# Designing a nanobody against a DUF2922 protein

How does a binder grip a surface where opposite charges, polar groups and hydrocarbon lie side by side? This site on a DUF2922 domain-containing protein from Jeotgalicoccus combines a helix bearing glutamates and an arginine with a neighboring strand and loop. A side chain that attracts one residue here may repel the next.

Target sequence: MEEKLVMVFITNQEKRYTLTINNPKEGLTAAEVEAEAARLIAENVLRPSQGIPVSLYSAKIVNTSTEVLK

Starting nanobody: QVQLVESGGGLVQAGGSLTLSCVASGRTSSIRAMGWFRQAPGKEREFVAAIRLSDGDTNYADSVKGRFTISRDDAKNTVYLQMNSLKPEETAVYYCAAIILLQRVRYEENYKYWGQGTQVTVSS

Backbone model:
């Protein structure tokens, strides 16, 4: 089972930017994800072409499983 | 940017003890967890221990549980690995590493910053 945390931010240009975090911490709560988003914004390290992220629009955990048949 | 510098490696007799230190500098507020990996000659690098800085939660490889202890001194931005009852097969280069995202600590690929490594040699 492969887990990803997919965070979508709204930028200062009113565009959406998606950050995908592989192998996220186990048992993440919504509160922890909100806090992480706020920390990432405050650190001012995200520089996507869509603009500077200023708020978290959505977040989800995506689980992927692979069945090897041969 | 984060820089990690290991120290404390050396030669020790089997059954002996050694303490490794890792000092972080630069944008240390970005660090979510710090860990230790080791690589013996001809082998892949493997996870040893990690500590999550938000709550002090620790994680150990099964092979070192009960013998190794990871700890931190937040005021010094330093993480320590106390290694007791060392075995010859634990001879390796030990690397300090840091995660800057909210990620699992056992996955080597999650660690963005790495030290240069310190040699630990355990003689029989």
């Amino acid at each position: 089972m492969e887990e990803k945390l997919v965070m979508v931010f709204i930028t200062n240009q009113e565009k959406r930017y998606t950050l995908t975090i592989n192998n996220p911490k186990e048992g993440l709560t919504a509160a922890e994800v909100e806090a992480e988003a706020a920390r990432l914004i405050a650190e001012n390290v995200l520089r996507p072409s869509q603009g500077i992220p200023v708020s978290l629009y959505s977040a989800k955990i995506v689980n992927t499983s692979t069945e090897v048949l041969k | 940017q984060v820089q990690l510098v290991e120290s404390g490696g050396g030669l020790v007799q089997a059954g002996g003890s050694l303490t490794l230190s890792c000092v972080a500098s630069g944008r240390t507020s970005s660090i979510r967890a710090m860990g230790w990996f080791r690589q013996a000659p001809g082998k892949e690098r493997e996870f040893v221990a990690a500590i999550r800085l938000s709550d002090g939660d620790t994680n150990y490889a099964d092979s070192v549980k009960g013998r190794f202890t990871i700890s931190r001194d937040d005021a010094k931005n330093t993480v320590y690995l106390q290694m007791n009852s060392l075995k010859p097969e634990e001879t390796a280069v030990y690397y300090c590493a840091a995660i800057i995202l909210l990620q699992r600590v056992r996955y080597e690929e999650n660690y963005k910053y790495w030290g240069q490594g310190t040699q630990v040699t355990v003689s029989s």

All structures and effects on binding described here come from computation, not experiment. Numbering is sequential along each chain, rather than following an antibody scheme. Each round mutates the current lead, the best design so far, in its binding loops: CDR1, CDR2 or CDR3.

## Leu101 to Phe

The binder's Leu101, in CDR3, rests against Ile21 on a target strand. In which direction does phenylalanine move predicted binding?

There is essentially no change, and the starting design remains the lead. The ring keeps Ile21 and reaches target Leu40, while binder Leu102 loses its packing against target Lys25. The added hydrophobic contact appears to bring no net benefit.

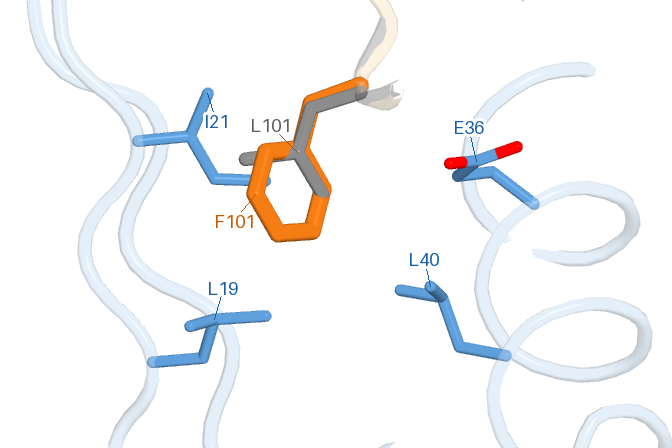
Leu101 to Phe beside Leu19, Ile21, Glu36 and Leu40, with the old side chain gray, the new one orange and target residues blue. In every panel, a dashed line is a polar contact in that particular model; only those that persist from model to model count as bonds in the text.

## Ser30 to Arg and Leu102 to Asp

Ser30 in CDR1 only grazes target Arg39 and Glu43. Leu102 in CDR3 lies against target Lys25, Leu28 and Glu36, with a main-chain hydrogen bond to Lys25. Does this pair compromise predicted recognition?

Yes, severely, and no reliable bound structure emerges. Aspartate would put a negative charge beside Leu28 and Glu36, a plausible cause, although Arg30 may contribute.

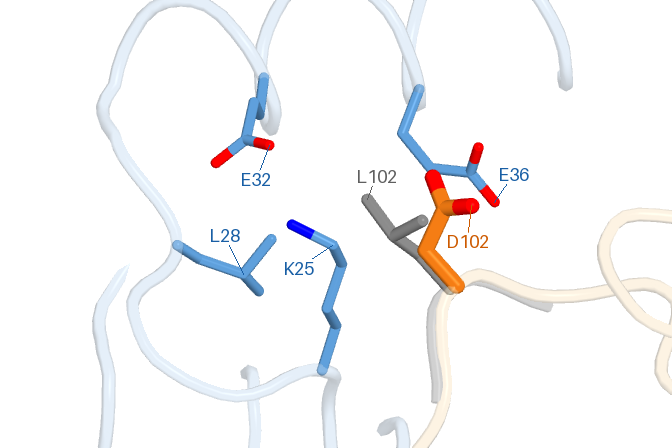
Leu102 to Asp, laid onto the earlier design's pose, near target Lys25, Leu28, Glu32 and Glu36.

## Arg32 to Gly

Arg32 in CDR1 forms salt bridges with Glu36 and Glu43 on the target helix and lies along Arg39, despite their shared charge. Does glycine leave the predicted affinity intact?

No, it drops. Glycine makes no lasting contact, and binder Ser29 trades its backbone bond to Arg39 for a hydrogen bond to Glu43. The rearranged loop apparently cannot make up for the missing salt bridges.

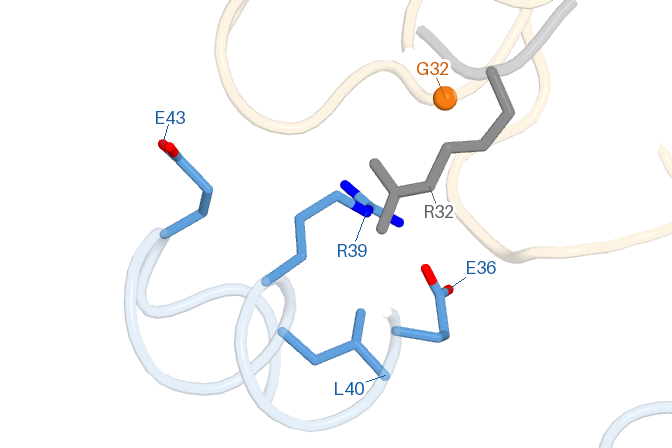
Arg32 to Gly opposite target Glu36, Arg39, Leu40 and Glu43.

## Ile31 to Glu and Arg104 to Pro

Ile31 in CDR1 brushes target Arg39. Arg104 in CDR3 pairs with target Glu3 and Glu26, lies along the loop between Asn23 and Glu26, and hydrogen-bonds to the backbones of Asn23 and Pro24. Would you expect these mutations to push affinity up or down?

Far down, in the prediction, with no dependable docking. Proline lacks both arginine's charge and a backbone NH, which could explain the loss, but Glu31 is not tested separately.

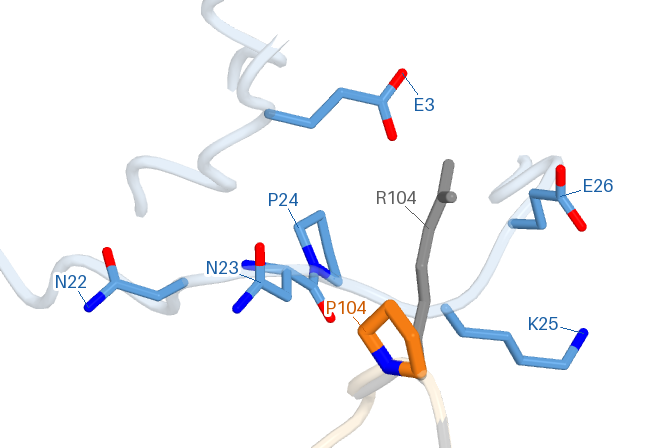
Arg104 to Pro, laid onto the earlier design's pose, with target Glu3 and the stretch from Asn22 to Glu26.

## Ser30 to Pro and Arg32 to Pro

Ser30 sits loosely by target Arg39 and Glu43, while Arg32 bridges Glu36 and Glu43. If both became proline, would modelled binding suffer?

Yes, badly. The prolines hardly meet the helix, the salt bridges vanish, and binder Arg27 and Ser29 lose their hydrogen bonds to Glu43 and Arg39. Backbone restriction probably compounds the loss of charge.

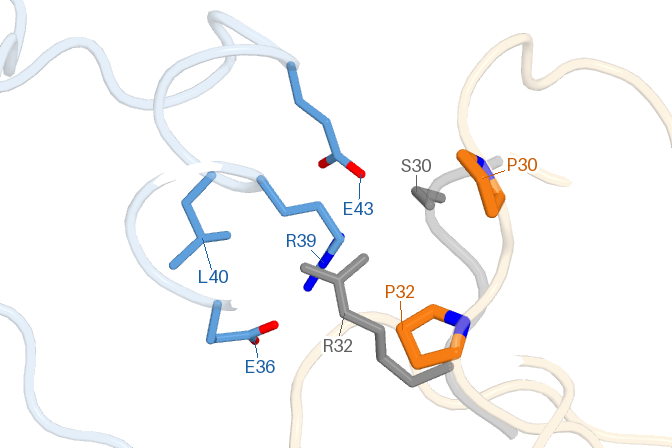
Ser30 to Pro and Arg32 to Pro beside target Glu36, Arg39, Leu40 and Glu43.

## Arg32 to Gln and Arg52 to Asp

Arg32 engages the target's helical glutamates, and Arg52 in CDR2 leans on target Lys25. If we make these mutations, do we lose predicted affinity?

Yes, it falls steeply. Asp52 does form a salt bridge with Lys25, but Gln32 merely skims Arg39. The new ion pair seems a poor exchange for those lost, though the separate effects are unknown.

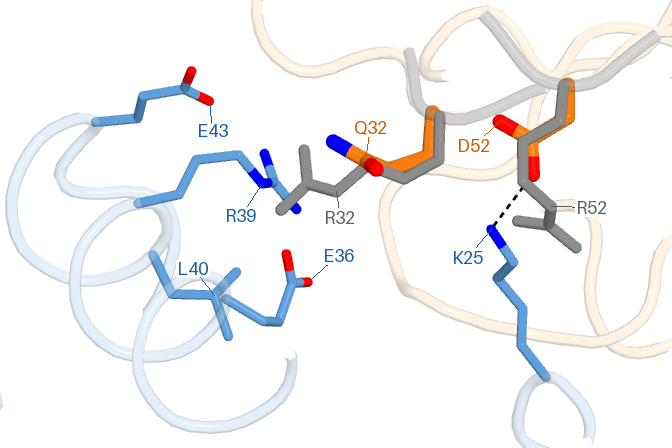
Arg32 to Gln and Arg52 to Asp with target Lys25, Glu36, Arg39, Leu40 and Glu43.

## Tyr107 to Phe

Tyr107 in CDR3 rests on target Asn23. Which way does predicted binding move when its hydroxyl is removed?

It stays about level, so the lead is unchanged. Phenylalanine keeps the contact, and binder Asn110 gains a hydrogen bond to Asn23. The hydroxyl looks dispensable.

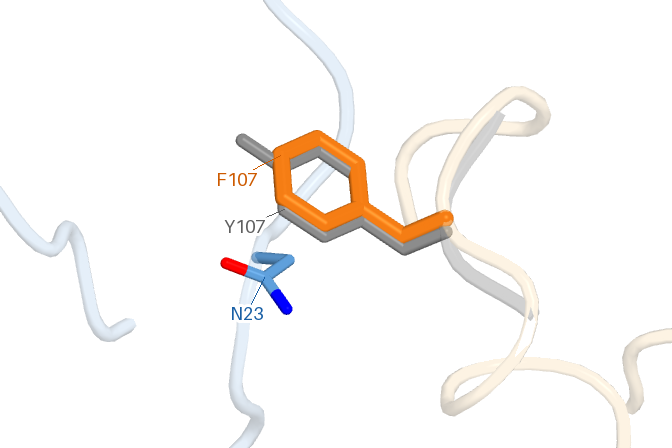
Tyr107 to Phe next to target Asn23.

## Leu101 to Ile

Leu101 contacts target Ile21. Does its isomer, isoleucine, compromise recognition in the model?

No, recognition is essentially unaffected, and leucine stays. Like phenylalanine, isoleucine touches both Ile21 and Leu40, suggesting that this position accepts varied hydrophobic shapes without rewarding extra reach.

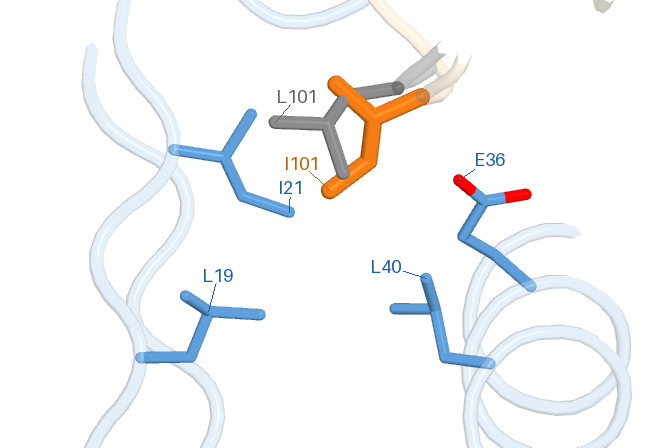
Leu101 to Ile among target Leu19, Ile21, Glu36 and Leu40.

## Leu102 to Ile

Leu102 nestles against target Lys25, Leu28 and Glu36 and bonds to the Lys25 backbone. Does isoleucine leave the computed affinity intact?

Computed affinity actually increases, and this variant becomes the current lead. Ile102 keeps those contacts and adds a hydrogen bond from its backbone to Glu36. Branching nearer the main chain may position the loop for that bond. Binder Asn110 also bonds to target Asn23, though it did so with Phe107 without evident benefit.

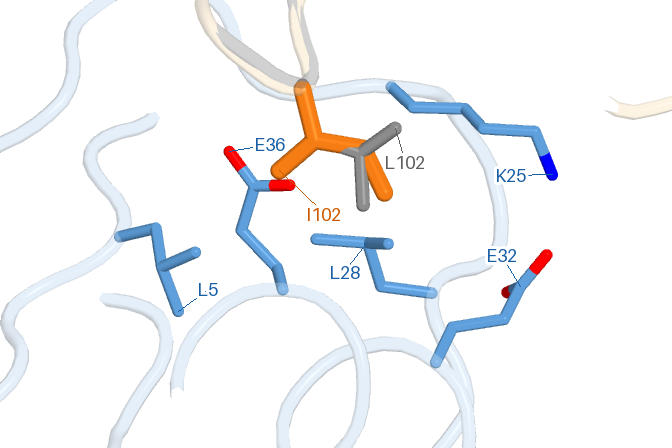
Leu102 to Ile with target Leu5, Lys25, Leu28, Glu32 and Glu36.

## Ser29 to Asp and Ser30 to Gln

In CDR1, Ser29 hydrogen-bonds through its backbone to target Arg39, and Ser30 makes only glancing contact with the helix. Do you think this pair pushes predicted affinity up or down?

Up, and both mutations join Ile102 in the current lead. Gln30 packs against target Glu43, while Asp29 keeps the backbone bond despite lying near that glutamate's like charge. Glutamine's reach may help, as may aspartate's attraction to Arg39, but neither mutation can be credited alone.

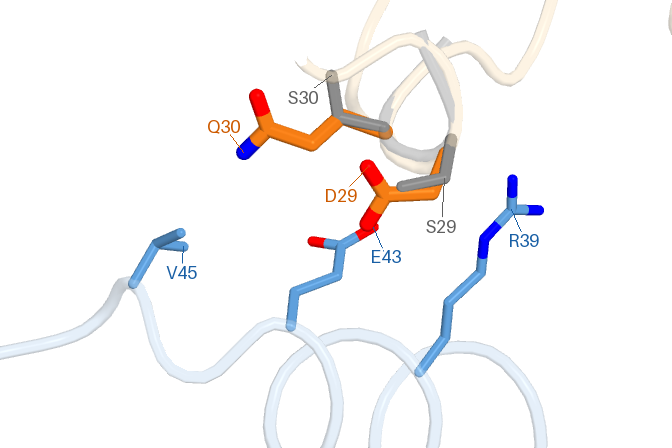
Ser29 to Asp and Ser30 to Gln beside target Arg39, Glu43 and Val45.

## Asp29 to Lys

Asp29 bonds to target Arg39 through its backbone and sits near negatively charged Glu43. If its charge were reversed, would predicted binding suffer?

Yes, greatly. Lys29 makes no salt bridge and loses the backbone bond. Binder Gln30 leaves Glu43, and Ile31 loses the backbone bond it makes to Arg39 in the current lead. Repulsion from Arg39 may be dislodging this stretch of CDR1.

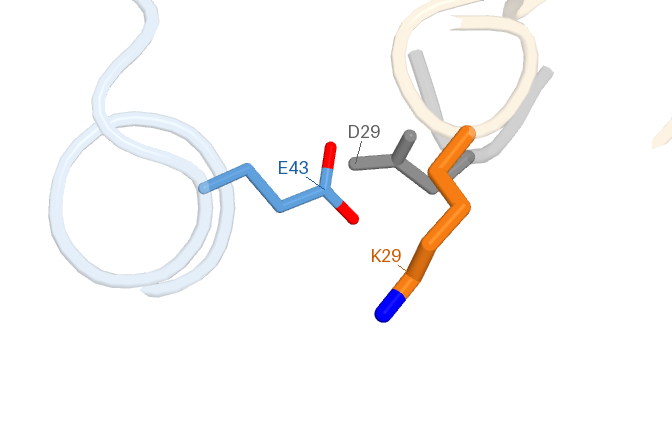
Asp29 to Lys near target Glu43.

## Tyr107 to Arg

Tyr107 lays its ring against target Asn23. If we substitute arginine, do we lose modelled affinity?

No, it is roughly kept, and the lead stands. Arg107 packs against Asn23 and hydrogen-bonds to it, while binder Arg104 loses its packing with target Lys25. This position seems to tolerate quite different large side chains.

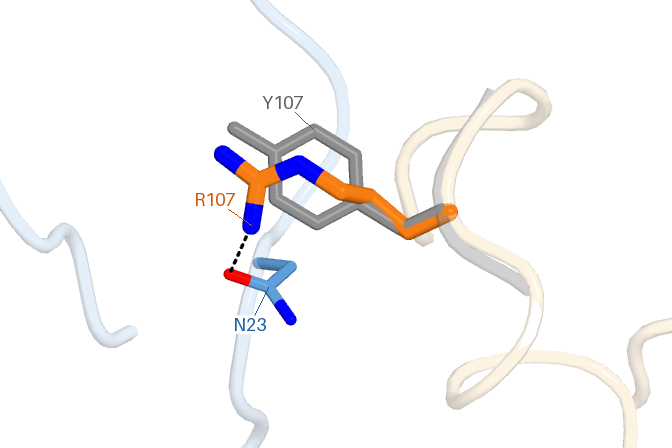
Tyr107 to Arg next to target Asn23.

## Gln30 to Tyr and Leu101 to Phe

Gln30 lies against target Glu43, and Leu101 against Ile21. In which direction do aromatic rings at both positions shift predicted binding?

Sharply downward. Tyr30 adds target Val45 and Phe101 adds Leu40, so the contacts do not explain the result. Phe101 was neutral earlier, which casts suspicion on Tyr30 or the combination, although the lead has since changed.

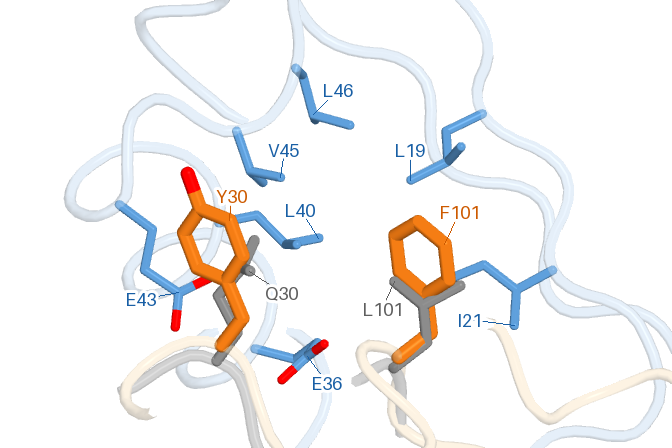
Gln30 to Tyr and Leu101 to Phe with target Leu19, Ile21, Glu36, Leu40, Glu43, Val45 and Leu46.

## Arg32 to Trp

Arg32 spans target Glu36 and Glu43 while lying along Arg39. Does tryptophan compromise predicted recognition?

Yes, heavily. The ring only grazes target Lys25, Glu36 and Arg39, and binder residues 29 to 31 lose their previous contacts, though other backbone bonds to Arg39 form. Bulk appears no substitute for a well-placed positive charge, and may also displace the loop.

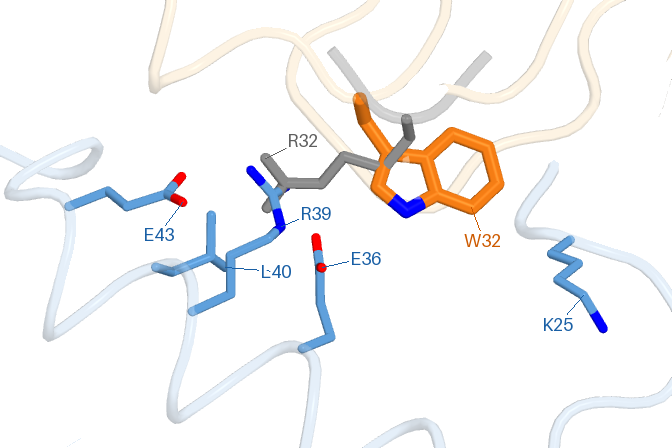
Arg32 to Trp with target Lys25, Glu36, Arg39, Leu40 and Glu43.

## Gln103 to Val

Gln103 in CDR3 touches target Ile21 and Asn23 and hydrogen-bonds to the Asn22 backbone. Does valine leave the predicted affinity intact?

No, it declines. Valine retains only the Asn23 contact, while binder Leu101 loses Ile21 and Asn110 loses a hydrogen bond to Asn23. Glutamine's length and amide probably help seat the surrounding loop.

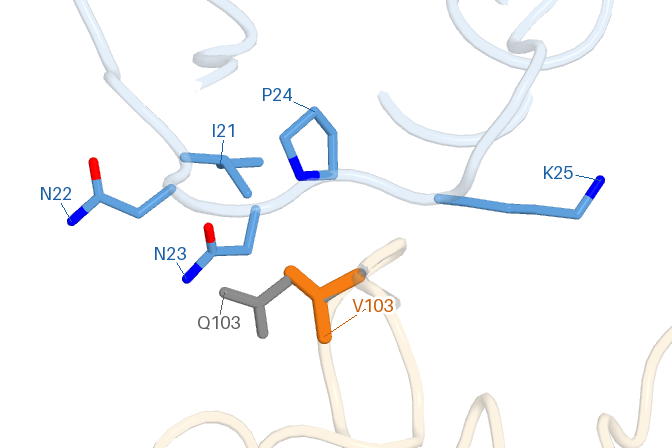
Gln103 to Val along target Ile21, Asn22, Asn23, Pro24 and Lys25.

## Arg32 to Lys and Arg104 to Tyr

Arg32 pairs with target Glu36 and Glu43, and Arg104 with Glu3 and Glu26. What is your view: does replacing both send computed affinity up or down?

Down, by a large margin, and the model finds no convincing complex. Tyrosine cannot form salt bridges, and lysine keeps the charge but lacks arginine's broad hydrogen-bonding group. Either or both could be responsible.

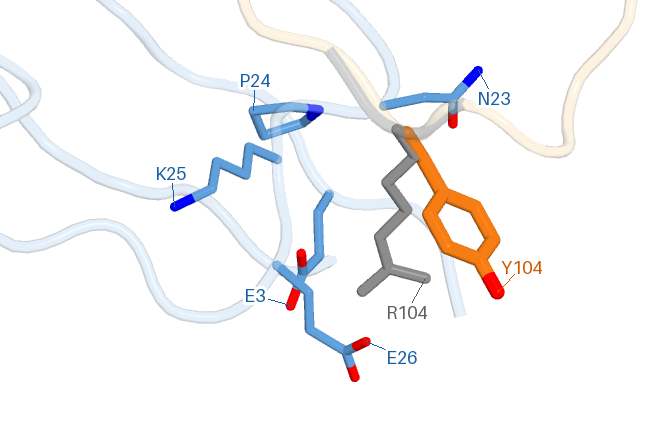
Arg104 to Tyr, laid onto the earlier design's pose, with target Glu3, Asn23, Pro24, Lys25 and Glu26.

## Arg52 to Trp and Gln103 to Leu

Arg52 rests on target Lys25, while Gln103 contacts Ile21, Asn22 and Asn23. If both became hydrophobic, would predicted binding suffer?

Yes, very much. Trp52 keeps Lys25, but Leu103 touches only Ile21, and several CDR1 contacts with the helix disappear. Losing the bond to Asn22 fits the valine result, although tryptophan may add to the damage.

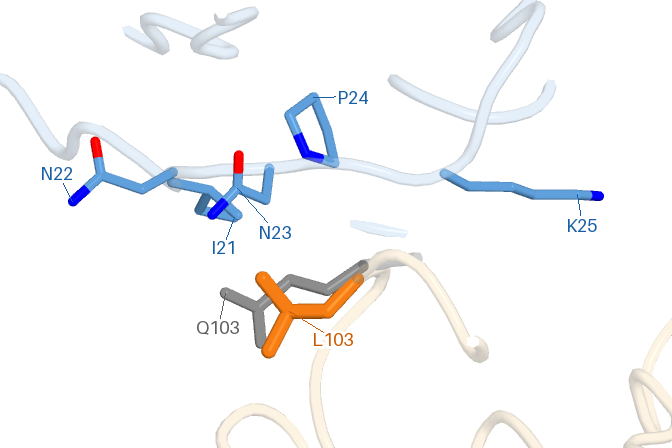
Gln103 to Leu along target Ile21, Asn22, Asn23, Pro24 and Lys25.

## Asp29 to Ser and Arg52 to Pro

Asp29 makes a backbone bond to target Arg39, and Arg52 contacts Lys25. If we restore the serine and introduce proline, do we lose predicted affinity?

Yes, it falls a long way. Ser29 bonds to target Glu43 instead, Pro52 has no stable contact, and binder Arg32 loses its salt bridge to Glu43. Proline may distort CDR2, or the loss of aspartate may unsettle CDR1; the pairing leaves this open.

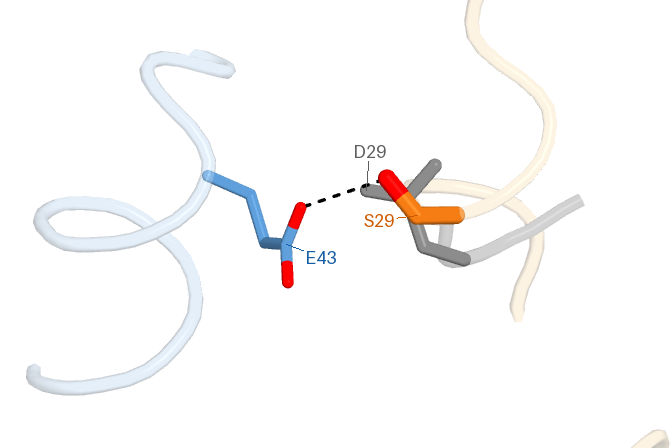
Asp29 to Ser near target Glu43.

## What this target wants

The best design carries Ser29 to Asp, Ser30 to Gln and Leu102 to Ile. It has a confidently modelled interface and is predicted to bind far better than the starting nanobody.

Final sequence: QVQLVESGGGLVQAGGSLTLSCVASGRTDQIRAMGWFRQAPGKEREFVAAIRLSDGDTNYADSVKGRFTISRDDAKNTVYLQMNSLKPEETAVYYCAAIILIQRVRYEENYKYWGQGTQVTVSS

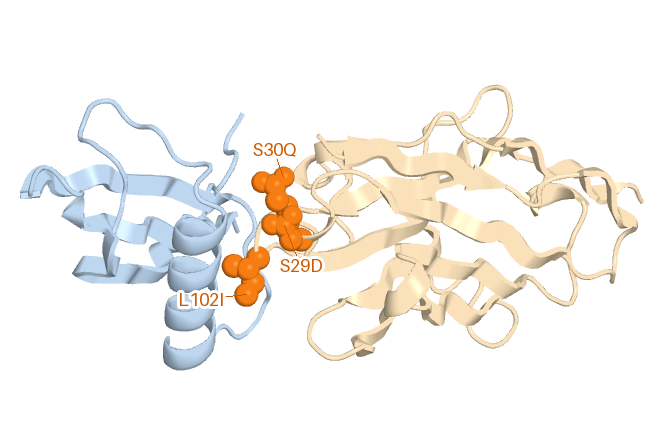
The whole final complex, with the target pale blue, the binder pale orange and side chains that differ from the start as orange spheres.

Along the target helix, the predictions favor binder Arg32, which reaches Glu36 and Glu43, supported by Asp29 and Gln30 as a pair and by backbone bonds to Arg39.

Along the strand and loop, they favor isoleucine at binder position 102 against target Leu28, and glutamine at 103 to meet the Asn22 backbone. Arg104 facing Glu3 and Glu26 and Arg52 beside Lys25 look worth keeping, though each is changed only alongside another mutation. There is more freedom at 101, which accepts leucine, isoleucine or phenylalanine, and at 107, which accepts tyrosine, phenylalanine or arginine.

The predictions argue against removing the charge at 32, placing lysine at 29 or making 103 hydrophobic. Less certainly, they discourage aspartate at 102, tyrosine at 30 and proline at the loop positions tried. Above all, they favor preserving the salt bridges and backbone hydrogen bonds over adding hydrophobic bulk.